The target is a bacterial DUF4286 family protein.

Target sequence: MLVYSVTASVVKEVAPEWLHWMQRTHIPEVMATGFFTDYTLHRLVQPVVDPERVTFNIHYRCASMGELARYRKEAAPALQQAHQQRYGERVLAFRSILSEL

Starting nanobody, numbered sequentially along the chain: QVQLVESGGGLVQAGGSLRLSCAASGRTSGMLIMGWFRQAPGKEREFVAVVYVEDGSTDYAHSVKGRFTISRDNAKNTVYLQMNSLKPEDTAVYYCAVLKDYGRGRGRYYWGQGTQVTVSS

Here is the predicted structure of the unmutated complex.
């Protein structure tokens, strides 16, 4: 199994609204693409990198690199554009791909 | 845990209609999405239609827009797929799916066993 890891650094003033939108709208839309079997969402407690921002991590589990590549080609652009249009630079995202050992 | 039971599949002539239903029972709290996916022989499972529980909005695959309608009966935890103007390329096993938030920032899909839809020319 692979984990598509998205780490988001969110300006603290919008973090509560962003988290609500993530859980109620955006994460469901990502999951609705059918490429992922489950997700987990965590808030970074330590270290505190920037006291004006809150960091979250979302892990999406995917069966294979082939499936993840299809997601990133076919579905991800529109979903990332929707997120960018709503939040702009108030949210910075780092994406990585992990393999379960 | 949540259990999903599909019904309504079958054999139909091209141009015909079918209505699929999926009843969710058991642990039904925390549902975020109810919907339908399909898998044709030799192909990967693909998105068909979903309803978002939060606001009742819907999304459809491009290939089914205008022909398929998803709806939900909130009182019965049941989702329906009305399939009109069916084509041979709609032939597949149709799976009911539910995305559930089961707490502490976690969610996952649960799947029915699938129902066969066959569209003959």
């Amino acid at each position: 199994m692979l984990v598509y890891s998205v780490t988001a650094s969110v300006v603290k003033e919008v973090a509560p609204e962003w988290l609500h939108w993530m859980q109620r709208t955006h994460i469901p839309e990502v999951m609705a693409t059918g490429f992922f079997t489950d997700y987990t969402l965590h808030r970074l407690v330590q270290p505190v990198v920037d006291p004006e921002r809150v960091t979250f991590n979302i892990h999406y589990r995917c069966a294979s690199m082939g499936e993840l590549a299809r997601y990133r080609k076919e579905a991800a652009p529109a979903l990332q554009q929707a997120h960018q249009q709503r939040y702009g630079e108030r949210v910075l995202a780092f994406r990585s791909i992990l393999s379960e050992l | 845990q949540v259990q999903l039971v599909e019904s309504g599949g079958g054999l139909v002539q091209a141009g015909g209609s079918l209505r699929l239903s999926c009843a969710a029972s058991g642990r039904t709290s925390g549902m975020l999405i109810m919907g339908w996916f399909r898998q044709a022989p030799g192909k990967e499972r693909e998105f068909v239609a979903v309803v978002y529980v939060e606001d009742g909005s819907t999304d459809y695959a491009h290939s089914v827009k205008g022909r398929f309608t998803i709806s939900r009966d909130n009182a019965k935890n049941t989702v329906y797929l009305q399939m009109n103007s069916l084509k041979p390329e709609d032939t597949a096993v149709y799976y009911c799916a539910v995305l559930k938030d089961y707490g502490r920032g976690r969610g996952r899909y649960y799947w029915g066993q699938g129902t066969q839809v066959t569209v003959s020319s």

Nothing here has been tested at the bench: every structure and every effect on binding is a computed prediction.

## Mutant 1: Ile33Phe

We begin in the nanobody's CDR1 with Ile33Phe, and predicted binding is sharply reduced. In the parent, our starting design, Ile33 rests against Pro28 and Ala32 on a target helix. With phenylalanine, the model finds no reliable way to seat the binder. Both side chains are hydrophobic, so the likely difficulty is fitting a larger, rigid ring among these neighbours. We keep the parent.

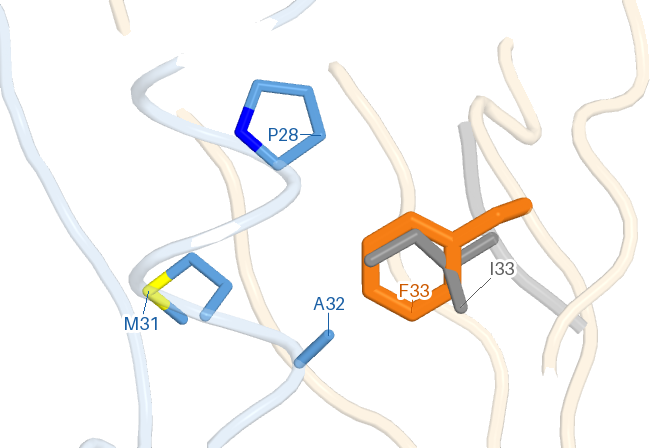
Ile33Phe beside target Pro28, Met31 and Ala32, with the old side chain in gray, the new one in orange and target residues in blue. Only one of the repeated predictions is pictured each time, with dashes for its possible hydrogen bonds; only those that persist from model to model count as bonds in the text.

## Mutant 2: Gly105Leu

Gly105Leu, in CDR3, scores far below the parent. The glycine makes a backbone-to-backbone hydrogen bond with Leu41 on a target strand, and the mutant has no dependable binding mode. Glycine can adopt backbone angles that other residues find costly, and the loop may need that freedom to meet the strand.

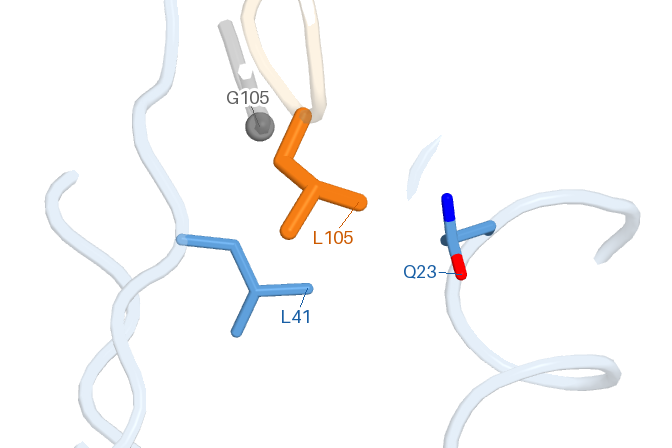
Gly105Leu with target Gln23 and Leu41.

## Mutant 3: Gly105Phe

At the same position, Gly105Phe is expected to hurt badly. In place of the parent's backbone pairing with target Leu41, we again have an uncertain placement of the whole binder. An aromatic ring fares like an aliphatic side chain, which suggests that the trouble lies in giving up glycine or adding bulk.

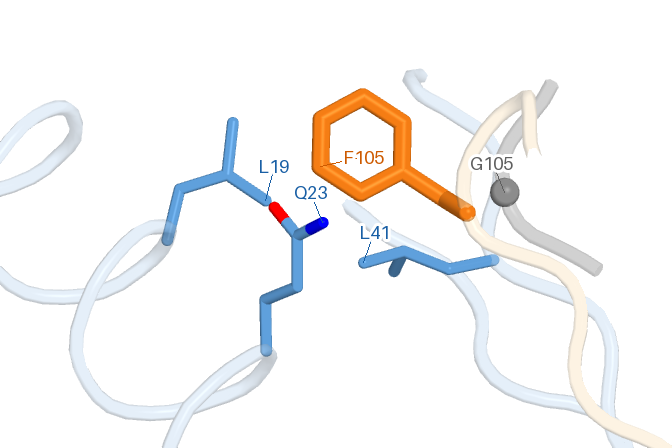
Gly105Phe with target Leu19, Gln23 and Leu41.

## Mutant 4: Arg108Leu

With Arg108Leu, further along CDR3, the modelled interface deteriorates severely. Arg108 lies against Asp38 on the same target strand, whereas the leucine mutant cannot be positioned with confidence. A long, positively charged side chain is plausibly a better neighbour for an acid than a hydrophobic one, although the parent shows no salt bridge here.

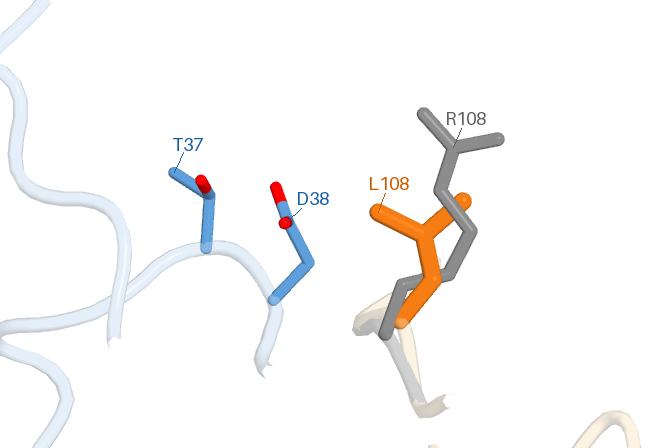
Arg108Leu with target Thr37 and Asp38.

## Mutant 5: Ile33Val

Back in CDR1, Ile33Val leaves predicted binding essentially unchanged. Valine is one carbon smaller than isoleucine; it still touches target Pro28 but no longer reaches Ala32. The position apparently tolerates a little trimming. With nothing gained, the starting design remains the parent.

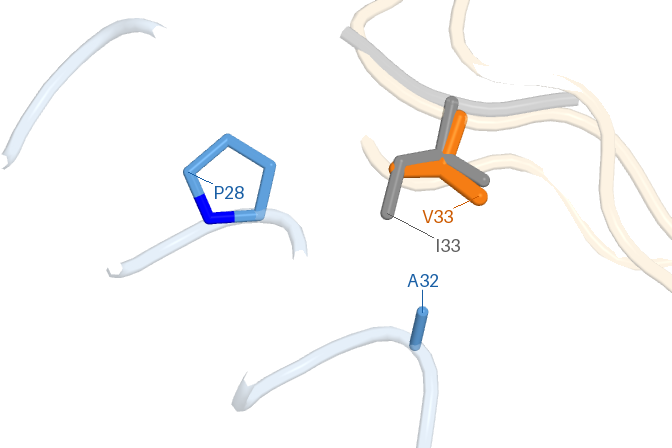
Ile33Val with target Pro28 and Ala32.

## Mutant 6: Tyr52Ser

Tyr52Ser, in CDR2, scores below the parent. The tyrosine spreads over Pro28, Glu29 and Ala32 of the target helix, while serine makes no lasting contact. Both carry a hydroxyl, so what seems to matter is the reach and broad surface of the ring. Tyrosine stays.

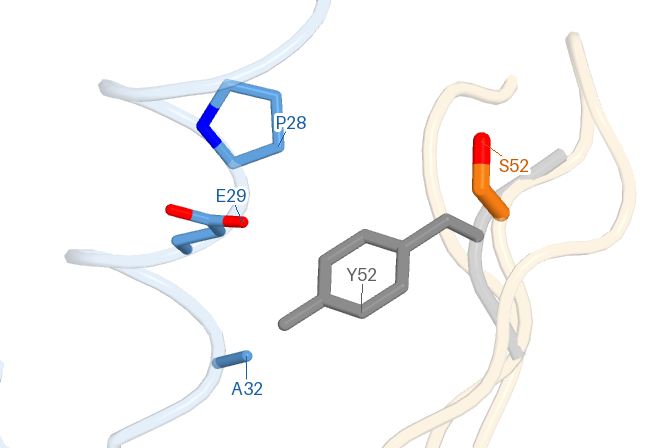
Tyr52Ser with target Pro28, Glu29 and Ala32.

## Mutant 7: Glu54Arg

Next comes a charge reversal in CDR2, Glu54Arg, and predicted binding is improved. The glutamate merely leans on target Arg24. Arginine keeps that contact, adds a backbone hydrogen bond with the same residue, lies against Thr25 and forms a salt bridge with Glu29.

Seeing Arg24 nearby, you might have preferred an acid. But arginine is long enough to run along the helix and find a negative partner, which probably explains the gain. This mutant becomes the parent.

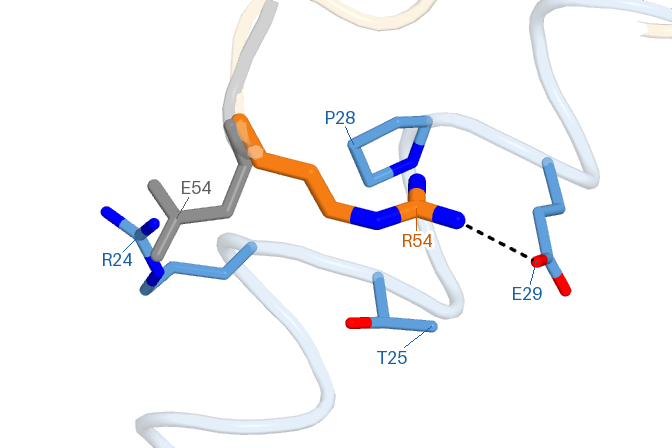
Glu54Arg with target Arg24, Thr25, Pro28 and Glu29.

## Mutant 8: Arg54Gly

Removing that side chain with Arg54Gly is expected to hurt. The contacts with target Arg24 and Thr25 disappear, as does the salt bridge to Glu29, and glycine has no consistent partner. This supports the idea that arginine makes a contribution of its own, beyond displacing a glutamate. We retain Arg54.

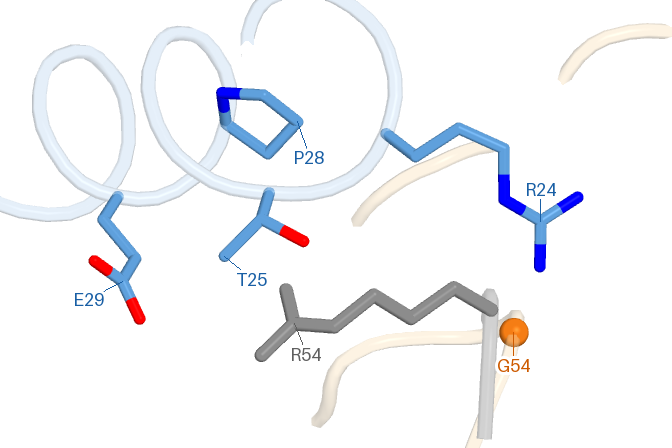
Arg54Gly with target Arg24, Thr25, Pro28 and Glu29.

## Mutant 9: Leu99Asn

In CDR3, Leu99Asn greatly reduces predicted binding. The parent's leucine sits against Met31 of the target helix, and with asparagine the model no longer settles on a trustworthy complex. The two side chains are similar in size, but an amide needs hydrogen-bonding partners, and a methionine surface probably offers little compensation for the water it must shed.

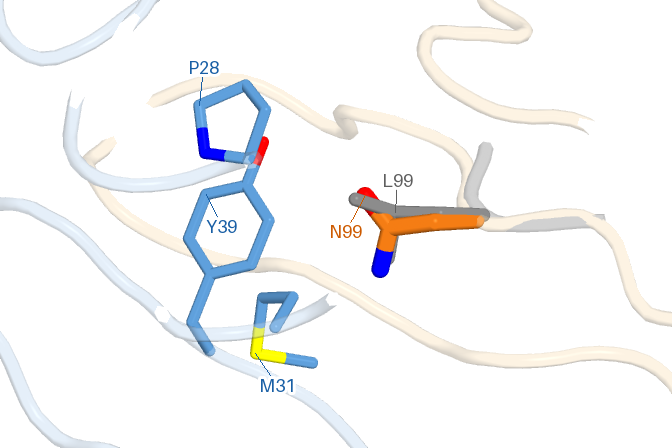
Leu99Asn laid onto the parent's pose, with target Pro28, Met31 and Tyr39.

## Mutant 10: Leu99Phe

Leu99Phe keeps the position hydrophobic and scores far below the parent. Phenylalanine preserves the contact with target Met31 and also reaches Tyr39, which the binder's Asp101 now touches and hydrogen-bonds to.

Meanwhile, CDR2 loosens. Binder Val50 loses target Ala32, Tyr52 loses Glu29, and Arg54 loses Thr25 while coming close to the like charge of Arg24. The ring may gain its local contact by shifting the binder on the helix. Position 99 seems to need leucine's size as well as its hydrophobicity, so we keep it.

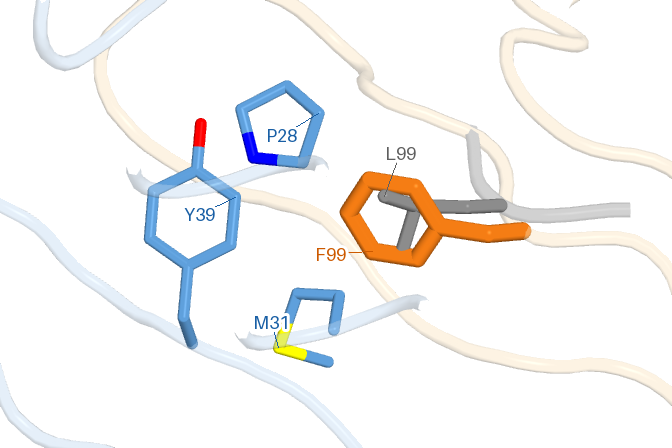
Leu99Phe with target Pro28, Met31 and Tyr39.

## Mutant 11: Arg108Tyr

The modelled interface deteriorates with Arg108Tyr. Tyrosine lies against target Asp38 just as arginine does, and the binder's framework Glu44 even gains a salt bridge with target Arg70. The contacts alone do not explain the decline. Both replacements at 108 remove a positive charge beside an aspartate, however, so electrostatics is a reasonable suspect. Arginine stays.

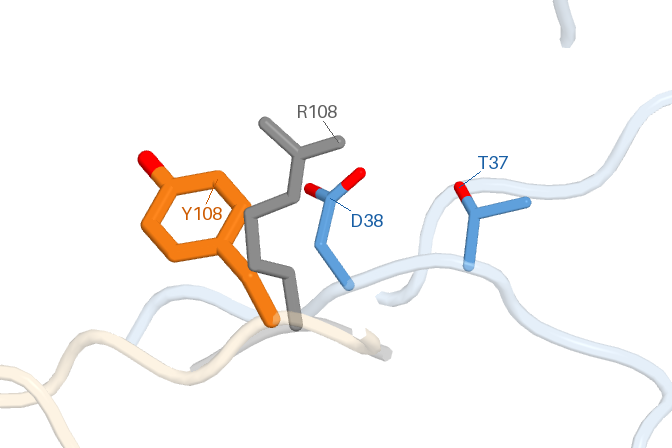
Arg108Tyr with target Thr37 and Asp38.

## Mutant 12: Gly107Ala

Gly107Ala adds a single methyl group to CDR3, and predicted binding is reduced. The backbone hydrogen bond with target Tyr39 survives, alanine now touches that tyrosine, and binder Ile33 picks up target Met31. The cost is not visible in these contacts; perhaps the methyl strains a backbone that must lie close to the target strand. The parent stands.

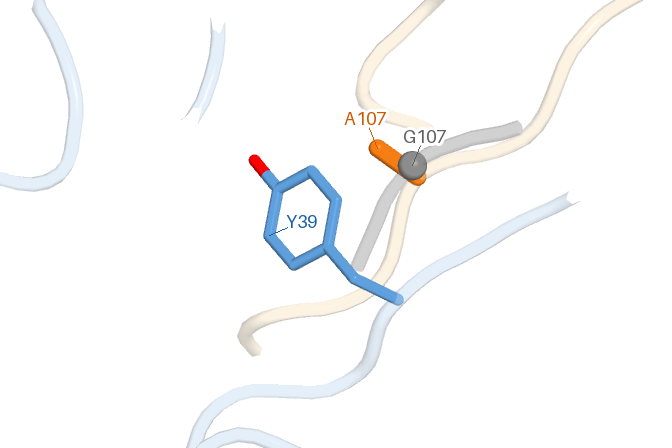
Gly107Ala with target Tyr39.

## Mutant 13: Leu32Tyr

Leu32Tyr, in CDR1, is expected to hurt a great deal. In the parent, leucine only grazes target Pro28 and Tyr39, yet with tyrosine no convincing arrangement of the complex emerges. A light contact need not mean spare room: the larger, more polar side chain may crowd the interface or disturb its own loop.

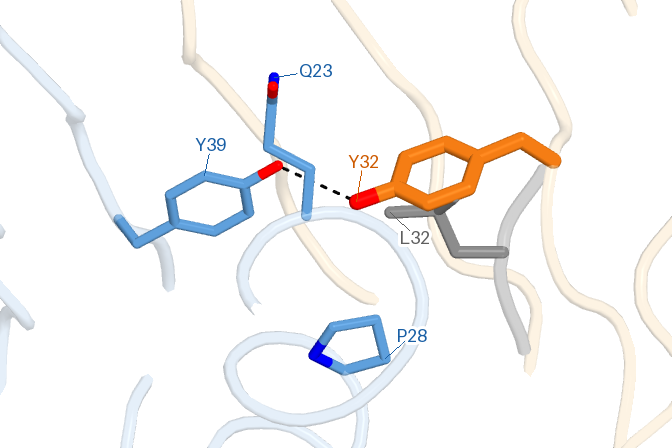
Leu32Tyr with target Gln23, Pro28 and Tyr39.

## Mutant 14: Gly105Leu

We revisit Gly105Leu, now in the parent carrying Arg54, and it scores far below that parent. This time we have a structure to inspect. Leucine retains the backbone hydrogen bond to target Leu41 and adds packing against Gln23 and Leu41, so lost contacts cannot account for the result. A preference for glycine's backbone freedom would fit every mutant at this position. Gly105 is retained.

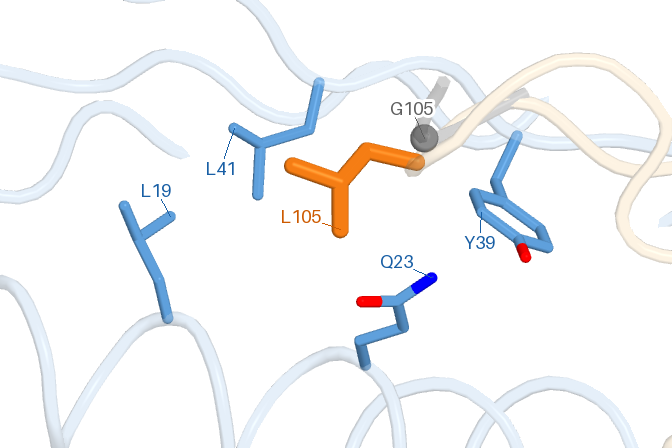
Gly105Leu with target Leu19, Gln23, Tyr39 and Leu41.

## Mutant 15: Tyr109Val

With Tyr109Val in CDR3, the modelled interface improves. The tyrosine packs against target Met31, hydrogen-bonds to its backbone, and makes a backbone-to-backbone bond with Thr37. Valine gives up Met31 but keeps the Thr37 bond and nestles against that residue. In the binder's framework, Phe37 gains target Thr33, and Glu44 gains packing and a salt bridge with Arg70.

Valine favors strand conformations, and its smaller size may let the framework settle closer. The salt bridge is unlikely to be the whole explanation, since it also appears with Arg108Tyr. We carry Val109 forward alongside Arg54.

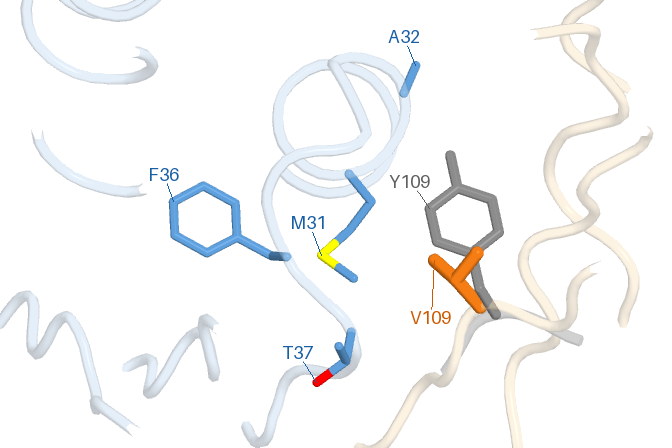
Tyr109Val with target Met31, Ala32, Phe36 and Thr37.

## Mutant 16: Ile33Phe

We return to Ile33Phe, now alongside Arg54 and Val109, and it scores above the parent. Here isoleucine touches only target Ala32, whereas phenylalanine covers both Met31 and Ala32. Binder Leu32 gains packing on target Pro28, while Val109 loses its packing on Thr37 but keeps the backbone bond.

Why is a replacement that is so damaging in the starting design expected to help here? Tyr109 also lay against Met31, so removing it may make room for the ring. That is an inference, because the two backgrounds differ at position 54 as well. We keep Phe33.

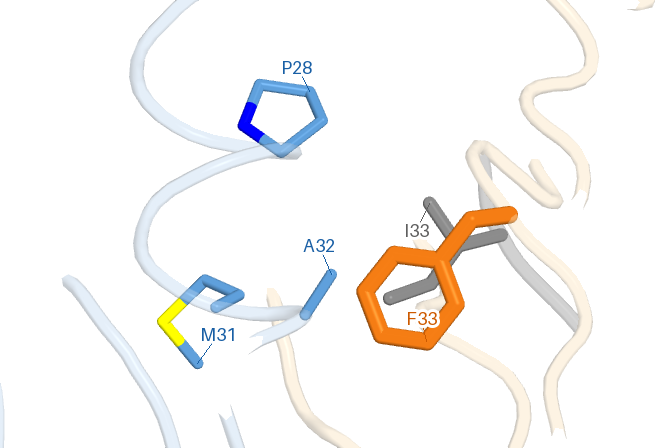
Ile33Phe with target Pro28, Met31 and Ala32.

## What this target wants

The best design is Ile33Phe/Glu54Arg/Tyr109Val. It scores far above the start, and its interface is predicted with confidence.

Final sequence: QVQLVESGGGLVQAGGSLRLSCAASGRTSGMLFMGWFRQAPGKEREFVAVVYVRDGSTDYAHSVKGRFTISRDNAKNTVYLQMNSLKPEDTAVYYCAVLKDYGRGRGRVYWGQGTQVTVSS

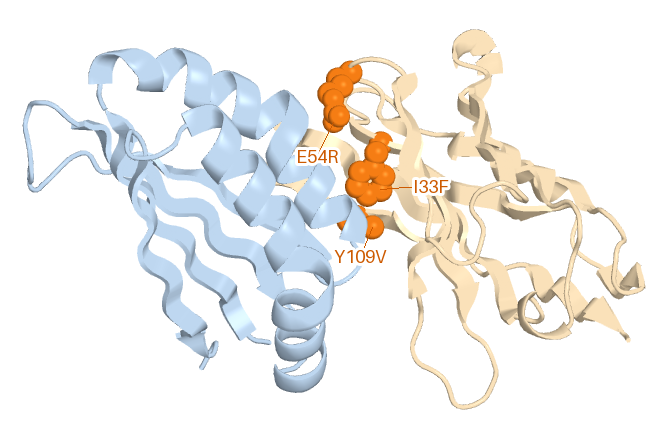
The whole final complex, with the target in pale blue, the binder in pale orange and the side chains that differ from the start as orange spheres.

On the target helix, the predictions favor a closely fitted hydrophobic cover over Pro28, Met31 and Ala32, supplied by binder Leu32, Phe33, Val50, Tyr52 and Leu99. Position 52 does better with its aromatic ring, position 99 with a medium aliphatic side chain, and position 54 with a long, positive one that reaches target Glu29. Phenylalanine at 33 is favored only in the background with Arg54 and the smaller Val109.

Along the target strand, they favor backbone pairing: binder Gly105 with Leu41, Gly107 with Tyr39, and Val109 with Thr37, with Arg108 lying beside Asp38. The binder's framework Phe37 and Glu44 add contacts around target Gly34 and Arg70, respectively, though neither position is varied here.

The predictions argue against side chains on those two glycines, against rings at 32 or 99, against a polar residue at 99, and against stripping the ring from 52 or the positive charge from 54 or 108. Extra contacts alone are a poor guide on this target: the favored side chains are those that fit with their neighbours while the binder holds both helix and strand.